# Substitutions in a nanobody against a Selenomonas single-stranded DNA-binding protein

A tryptophan lay in the middle of the site, on a face of β-strands where charged residues mingled with small hydrophobic ones. The target was a single-stranded DNA-binding protein from Selenomonas, and the binder was a 123-residue nanobody. All structures and binding effects described here were predicted, and none was measured.

Target sequence: MNIWSGSGRLTKEPEVRYTKAGTCVCRLNIAVDDGYGEKKQTYFLPVTVWDKFGEVCSRSLVKGQKVTIAGKIAQHSYEKDGMKRSAIEIIAREVEFGEKPKGYTGSMDDDGREIPGHIVSDDDIPF

Starting nanobody: QVQLQESGGGLVQAGGSLRLSCAASGQTDSIYEMGWFRQAPGKEREFVALINWYTDRTYYADSVQGRFTISRDNAETTVYLQMNSLKPEDTAVYYCAALAFDPDNFDGDFNYWGQGTQVTVSS

The predicted pose of the binder on its target:
């Protein structure tokens, strides 16, 4: 059983790429708070969202926006500078879109869908 | 570092079948997608088929849809390409390719390639 779920806020805009086969991959970078007071820790976790839902995330989410994610942990081995290393990421199965950051100025398109916007000032972003 | 090794190529008559295999070794836990590209003489390399390791979705070029089937073996990090109803136009070098995690780059380009295996379909 490999399950991860958590809530956090995007630390930057979603990154989206299309493979040569045309599949969509979207990277979300989130800050996840754990604990409270002086013992609060913030974890910075990369999240990968594949295919059509990845494309939706890339168009709909903005820096500072809250998300709730359910998925799995993937651990990747790689070599850099002759040394073996590892990294983790969350492979999302579900992403629930939460509140947008203060100062968000996005608008709707002709179909009533929200047109992606940007943060008016970085000083207004809690991250 | 991921290494890819193709096998199963050869000569076959039109209408026949071949099964290609590609075994991955090395840091195979980094693989997101594996699949096949092909290159005929004097032509650019073209996409054939692929499978995503996390969604299990398969994707095919229009020219092979319905004739080729990609599948995988989870235990051995191996993909297979079953090629049926082969045509002379399918003659090419078939390359296994993988899209794998890269800590320095998020560009979506396939970053590991096999040496290729020749498939020749005679009339």
């Amino acid at each position: 059983m490999n399950i991860w779920s958590g809530s956090g806020r995007l630390t930057k805009e979603p990154e989206v790429r299309y493979t040569k086969a045309g599949t969509c991959v979207c990277r979300l970078n989130i800050a996840v708070d754990d604990g409270y007071g002086e013992k609060k820790q913030t974890y910075f976790l990369p999240v990968t969202v594949w295919d059509k839902f990845g494309e939706v995330c890339s168009r709909s989410l903005v820096k500072g926006q809250k998300v709730t994610i359910a998925g799995k942990i993937a651990q990747h081995s790689y070599e850099k500078d002759g040394m073996k290393r590892s990294a983790i990421e969350i492979i999302a199965r579900e992403v629930e879109f939460g509140e947008k950051p203060k100062g968000y100025t996005g608008s709707m398109d002709d179909d009533g869908r929200e047109i992606p916007g940007h943060i008016v000032s970085d000083d207004d972003i809690p991250f | 570092q991921v290494q890819l090794q193709e096998s199963g190529g050869g000569l076959v008559q039109a209408g026949g079948s071949l099964r290609l295999s590609c075994a991955a070794s090395g840091q195979t836990d980094s693989i997101y997608e594996m699949g096949w590209f092909r290159q005929a003489p004097g032509k650019e390399r073209e996409f054939v088929a692929l499978i995503n390791w996390y969604t299990d979705r398969t994707y095919y070029a229009d020219s092979v849809q319905g004739r080729f089937t990609i599948s995988r073996d989870n235990a051995e990090t191996t993909v297979y390409l079953q090629m049926n109803s082969l045509k002379p136009e399918d003659t090419a070098v078939y390359y296994c390719a993988a899209l794998a995690f890269d800590p320095d780059n998020f560009d979506g380009d396939f970053n590991y390639w096999g040496q290729g295996t020749q498939v020749t379909v005679s009339s």

Residues were numbered sequentially along each chain, not by an antibody scheme. Every substitution was in the binder, and each mutant was compared with the parent, the best design up to that point.

## 1. D107Y

Binder D107, in CDR3, only grazed target R17 and Y18. Tyrosine there was predicted to be severely damaging, and the starting design remained the parent. The mutant had no reliable pose, so no contact explained the loss, though a bulky ring may have disturbed the loop.

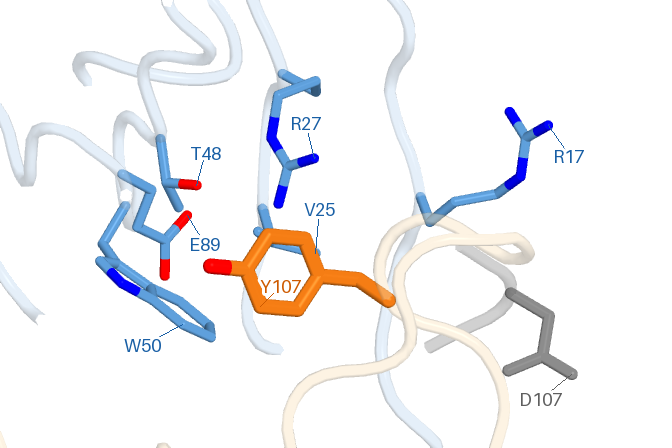
D107Y laid onto the parent's pose near target R17, V25 and R27, with the old side chain gray, the new one orange and target residues blue. Here and below, any dashes link polar atoms that lie close in one sampled model; a bond that most other predictions lack is treated as absent in the text.

## 2. E33L

In CDR1, E33 hydrogen-bonded to target T23 and lay against the target's tryptophan, W50. The mutant ranked far better and became the parent. Leucine gave up the hydrogen bond but kept the W50 contact. Binder Y32 and Y54 also gained packing on target H76, and binder Y59 on target D51. Burying a carboxylate beside an indole ring had probably cost more than the hydrogen bond repaid, whereas leucine could cover the ring without that penalty.

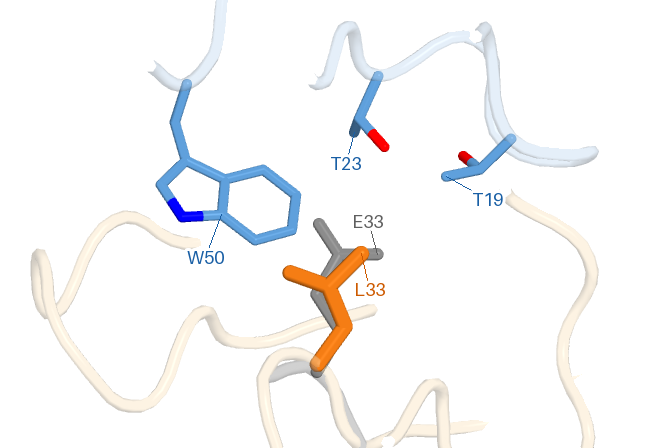
E33L beside target T19, T23 and W50.

## 3. F101R+F110Y

Both positions were in CDR3, where F101 rested on target H76, Y78 and A87, and F110 on target T19. The pair came out far behind in the prediction and was dropped. No dependable pose emerged. Putting a charge into a largely aromatic patch seemed the harsher change, but neither substitution was tested alone.

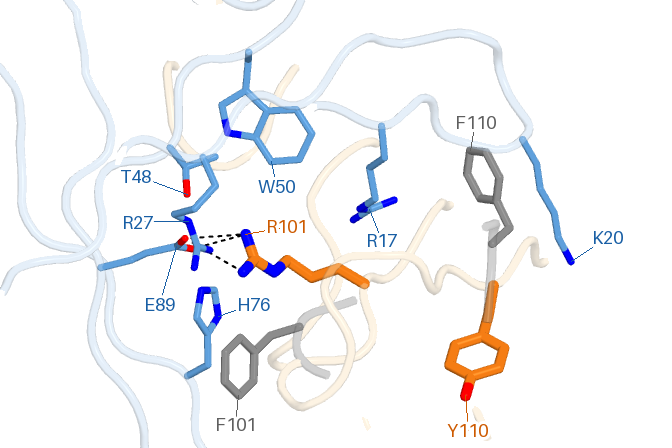
F101R+F110Y with target R17, K20, R27 and H76.

## 4. N52Y

N52, in CDR2, made only slight contact with target W50. The mutant ranked far worse and was not kept. Tyrosine did pack on W50, but binder L50 lost target A21, and binder R57 stopped packing on target D51. The small, polar asparagine may have supported a CDR2 shape that the replacement upset.

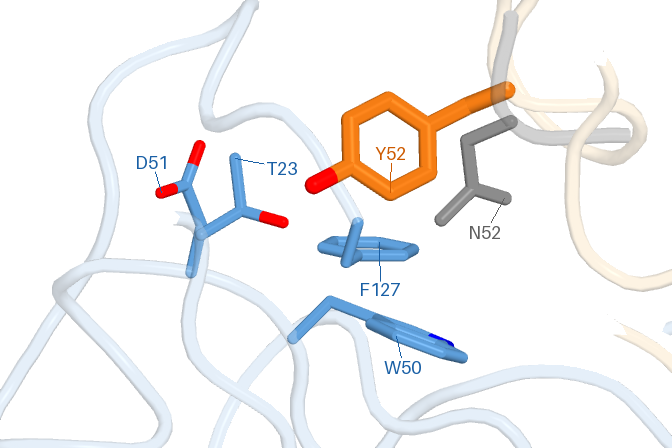
N52Y near target T23, W50 and D51.

## 5. Y32R+F106W

Y32, in CDR1, packed on target W50, H76 and E89 and hydrogen-bonded to the latter two. F106, in CDR3, covered target E15, R17, V25, C26 and R27, with a backbone hydrogen bond to R17. Together the substitutions were predicted to be very damaging, so the parent stood.

The new arginine formed a salt bridge with target E89, but lost H76 and sat near the like charge of target R27. The tryptophan lost R17 and C26. Either change could have been responsible.

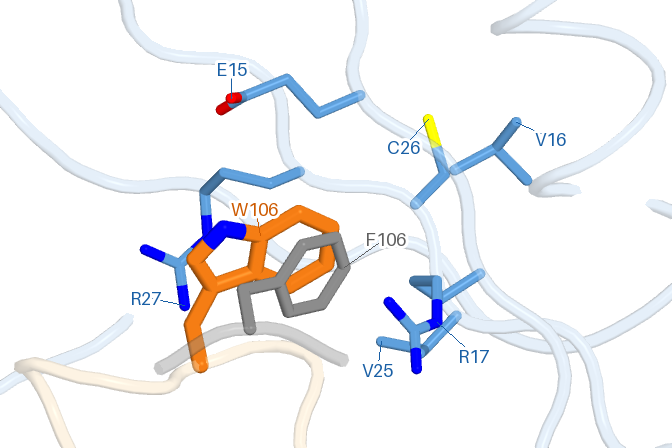
The F106W substitution of this mutant, with target E15, R17, V25 and R27.

## 6. Y32R+N105D

Y32, the binder's link to target W50, H76 and E89, was replaced again, this time along with N105, a CDR3 residue with no lasting target contact. This mutant also ranked far worse and was discarded. D105 made no steady contact either, while R32 again paired with target E89 next to target R27. Binder F106 lost its backbone bond to target R17. The shared arginine was the likelier cause, its salt bridge perhaps offset by repulsion and the missing ring.

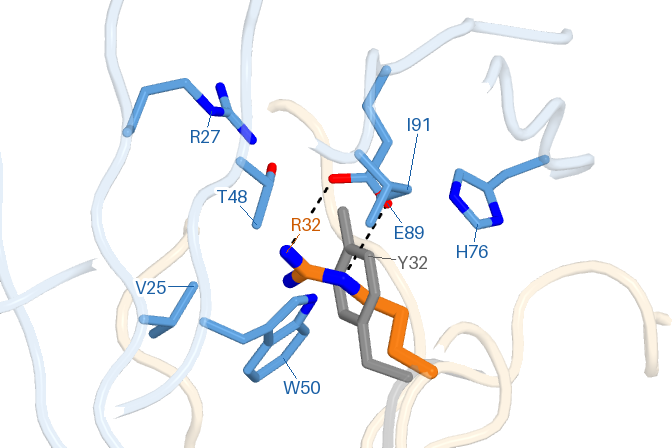
The Y32R substitution of this mutant, among target R27, W50, H76 and E89.

## 7. N52W

Tryptophan replaced the CDR2 asparagine that brushed target W50. The prediction put the mutant far behind, leaving the parent unchanged. It could not be placed on the target with confidence. As with tyrosine, a large ring was probably a poor stand-in for a compact polar group.

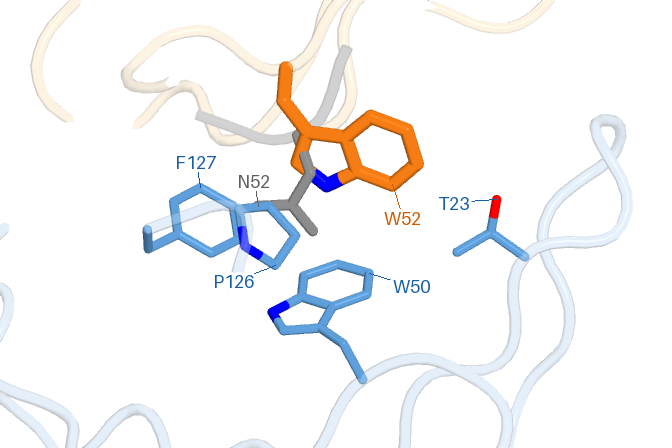
N52W near target T23, W50, P126 and F127.

## 8. F106E+D107Y

F106 filled the patch around target R17, V25 and R27, while its neighbor D107 only skimmed R17. The double mutant ranked far worse and was set aside. E106 hardly reached R17, and Y107 took over part of the patch, packing on V25 and R27 and hydrogen-bonding to R27. Binder F37, L50 and F110 lost their contacts with target K20, A21 and T19, respectively. An acid near the arginines did not appear to replace the ring, although D107Y had already been damaging alone.

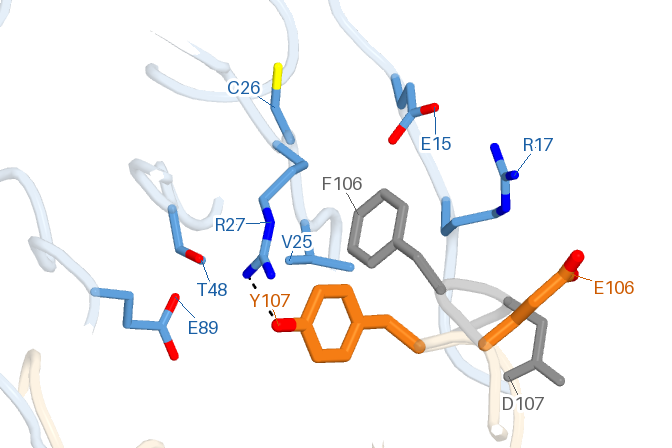
F106E+D107Y with target E15, R17, V25 and R27.

## 9. F106W

Here the only change was to F106, which spanned target E15, R17 and V25 through R27. The substitution was predicted to be tolerated, ranking about level with the parent, and was not adopted. Tryptophan kept the backbone bond to R17 and the packing on everything but E15. Binder D109 gained a salt bridge with target K20. The patch seemed to accept either aromatic ring, which pointed further toward Y32R as the problem in mutant 5.

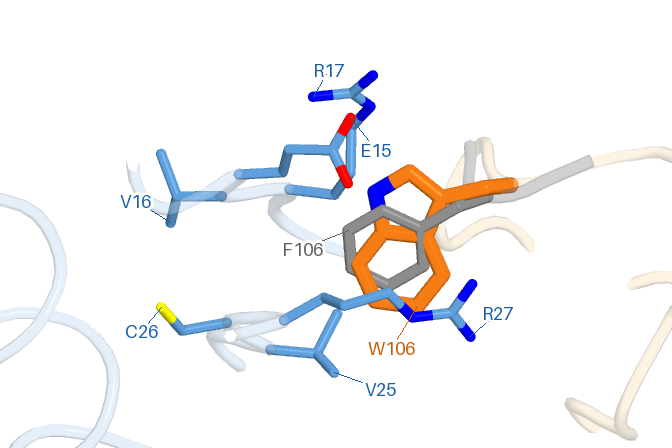
F106W over target R17, V25, C26 and R27.

## 10. Y32W+Y59I

Y32 bridged target W50, H76 and E89, and Y59, in CDR2, packed on target T23 and D51 and hydrogen-bonded to D51. The mutant came out behind in the prediction and was not carried forward. W32 kept W50 and the E89 hydrogen bond, and reached target V25, but lost H76. I59 only grazed target A21 and T23, with no way to bond to D51. Binder F101 also left target Y78. Losses at either position could have accounted for the decline.

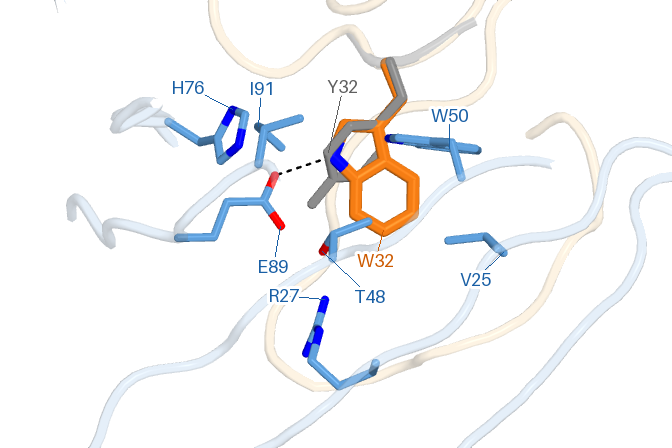
The Y32W substitution of this mutant, with target V25, W50, H76 and E89.

## 11. L33R

L33 lay against target W50. Arginine in its place was predicted to be highly damaging, and leucine stayed. The mutant yielded no trustworthy pose. Since glutamate had also ranked far below leucine, this spot probably disfavored a buried charge of either sign.

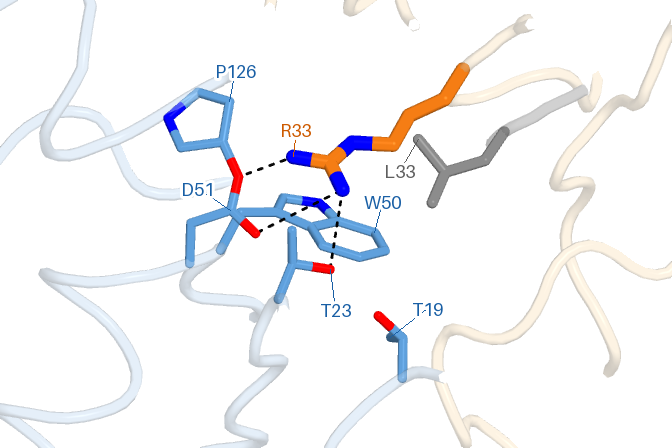
L33R near target T23, W50 and D51.

## 12. D107S+G108A

In CDR3, D107 lightly touched target R17, and G108 was in marginal contact with target R17, Y18 and T19. The pair was predicted to be advantageous, and this mutant became the parent. S107 held no steady contact, but A108 packed on R17, Y18 and T19. Binder N52 settled onto target W50, while binder L50 lost target A21. The added methyl group may have filled a shallow gap and stiffened the loop, though its effect could not be separated from the serine's.

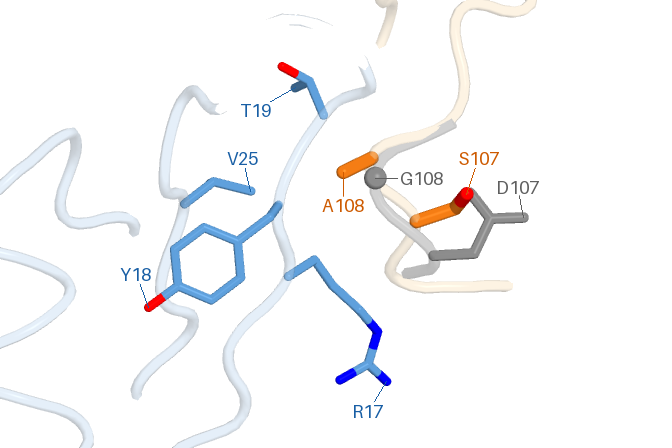
D107S+G108A beside target R17, Y18, T19 and V25.

## 13. L33F+F106A

In the new parent, L33 touched target T23 and W50, and F106 covered target E15 through R17 and V25 through R27. Changing both ranked far worse, and neither change was kept. F33 retained only W50. A106 preserved the backbone bond to R17 but none of the packing. Stripping the ring from so broad a patch was a plausible cause, although the larger residue at 33 may have contributed.

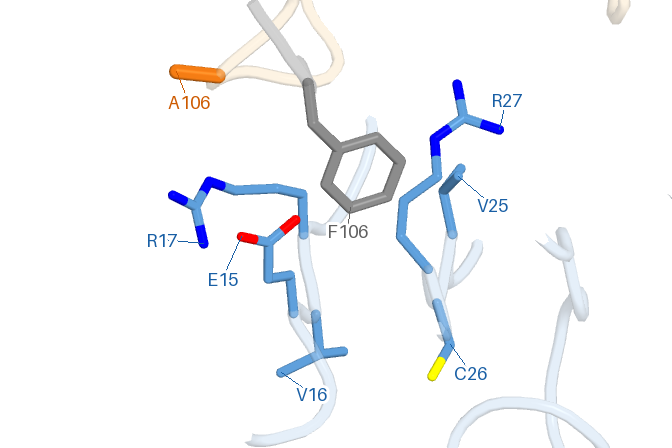
The F106A substitution of this mutant, facing target E15, R17, V25 and R27.

## 14. N52V

N52 now packed on target W50. With valine there, the design fell far behind in the prediction, so asparagine was retained. V52 still touched W50, but binder Y32, L33 and Y59 lost packing on target H76, T23 and D51, respectively. Valine is close to asparagine in size, so bulk alone could not explain the results at this position. Asparagine's polar amide or its backbone preferences probably mattered.

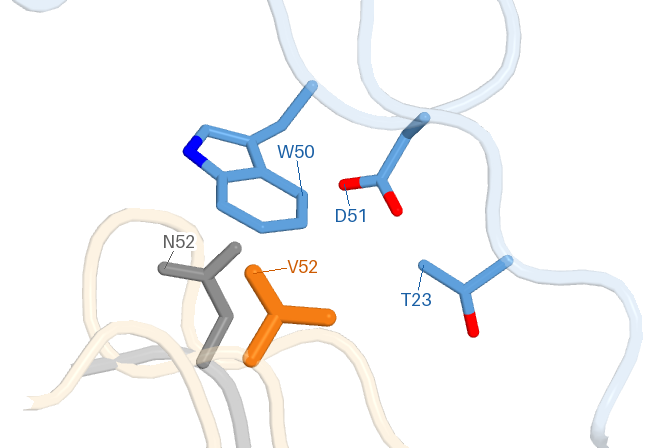
N52V beside target T23, W50 and D51.

## 15. T55V+F106W

T55, in CDR2, rested on target W50, and F106 occupied the patch around target R17 and V25. The mutant ranked worse and did not replace the parent. V55 only brushed target W50, I91 and D122, while W106 kept the packing but lost the backbone bond to R17. A new salt bridge from binder R57 to target D122 did not compensate. F106W alone had been tolerated in the previous parent, so suspicion fell on the loss of threonine's hydroxyl.

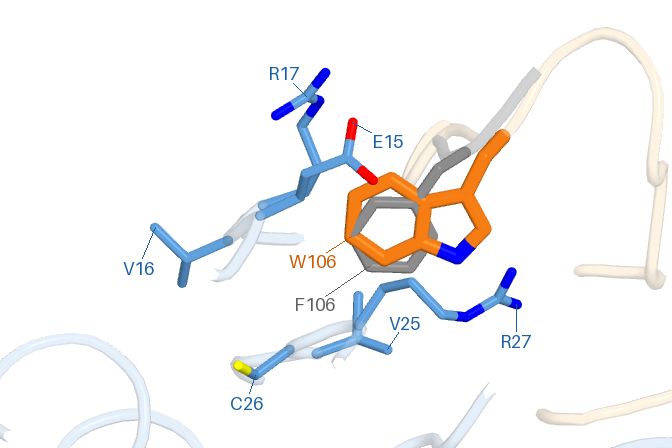
The F106W substitution of this mutant, over target E15, R17, V25 and R27.

## 16. Y59R+F101L

Y59 lay on target T23 and hydrogen-bonded to target D51, while F101 sat against target H76, Y78 and A87. The combination was predicted to be strongly damaging and was dropped. R59 bonded to the backbone of target A21 instead of pairing with D51, and L101 kept only H76. Both positions had lost aromatic packing, and the cost could not be divided between them.

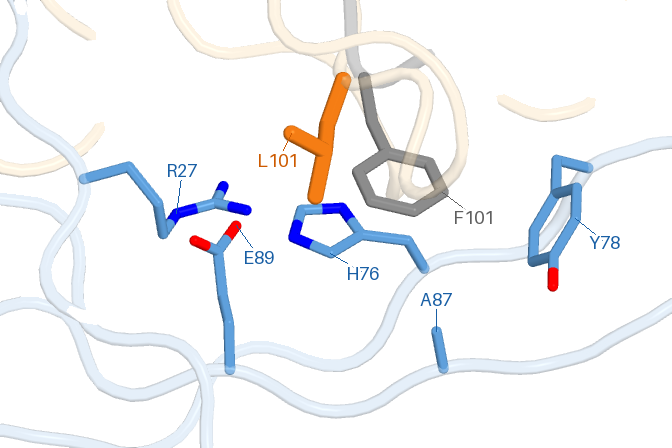
The F101L substitution of this mutant, with target H76, Y78 and A87.

## The best design and what the target favored

The best design was mutant 12, carrying E33L+D107S+G108A. It ranked far better than the start, and its predicted interface was confident.

Final nanobody: QVQLQESGGGLVQAGGSLRLSCAASGQTDSIYLMGWFRQAPGKEREFVALINWYTDRTYYADSVQGRFTISRDNAETTVYLQMNSLKPEDTAVYYCAALAFDPDNFSADFNYWGQGTQVTVSS

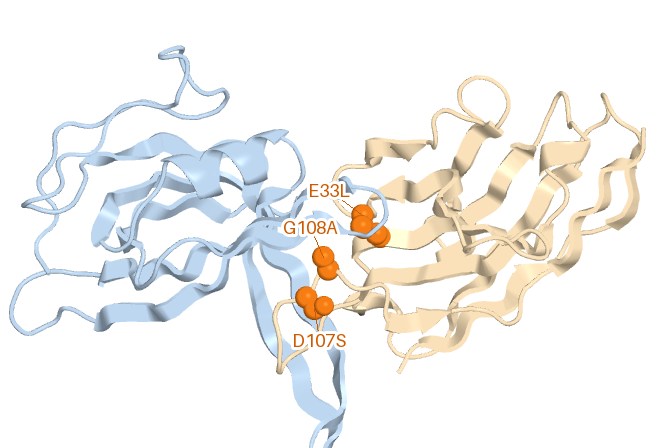
The final complex, with the target pale blue, the binder pale orange and the side chains that differ from the start as orange spheres.

The predictions favored surrounding target W50 with uncharged side chains. Leucine at binder position 33 gave the clearest gain, supported by Y32, which also hydrogen-bonded to target E89, and by the small, polar N52 and T55.

Aromatic residues carried the flanks. Binder position 106 suited phenylalanine or tryptophan over target R17, V25 and R27. Binder F101 covered target H76, Y78 and A87, and binder Y59 bonded to target D51, although both were changed only in pairs. Serine and alanine at binder positions 107 and 108 were favored together beside target R17 through T19. Binder D29, R57 and D104 made polar links to target S77, D51 and K80, respectively, but went untested.

The predictions argued against a charge at binder position 33, an aromatic residue or valine at 52, and tyrosine at 107. Less directly, they disfavored arginine at 32 and removing the rings at 59, 101 or 106, even when a new salt bridge appeared.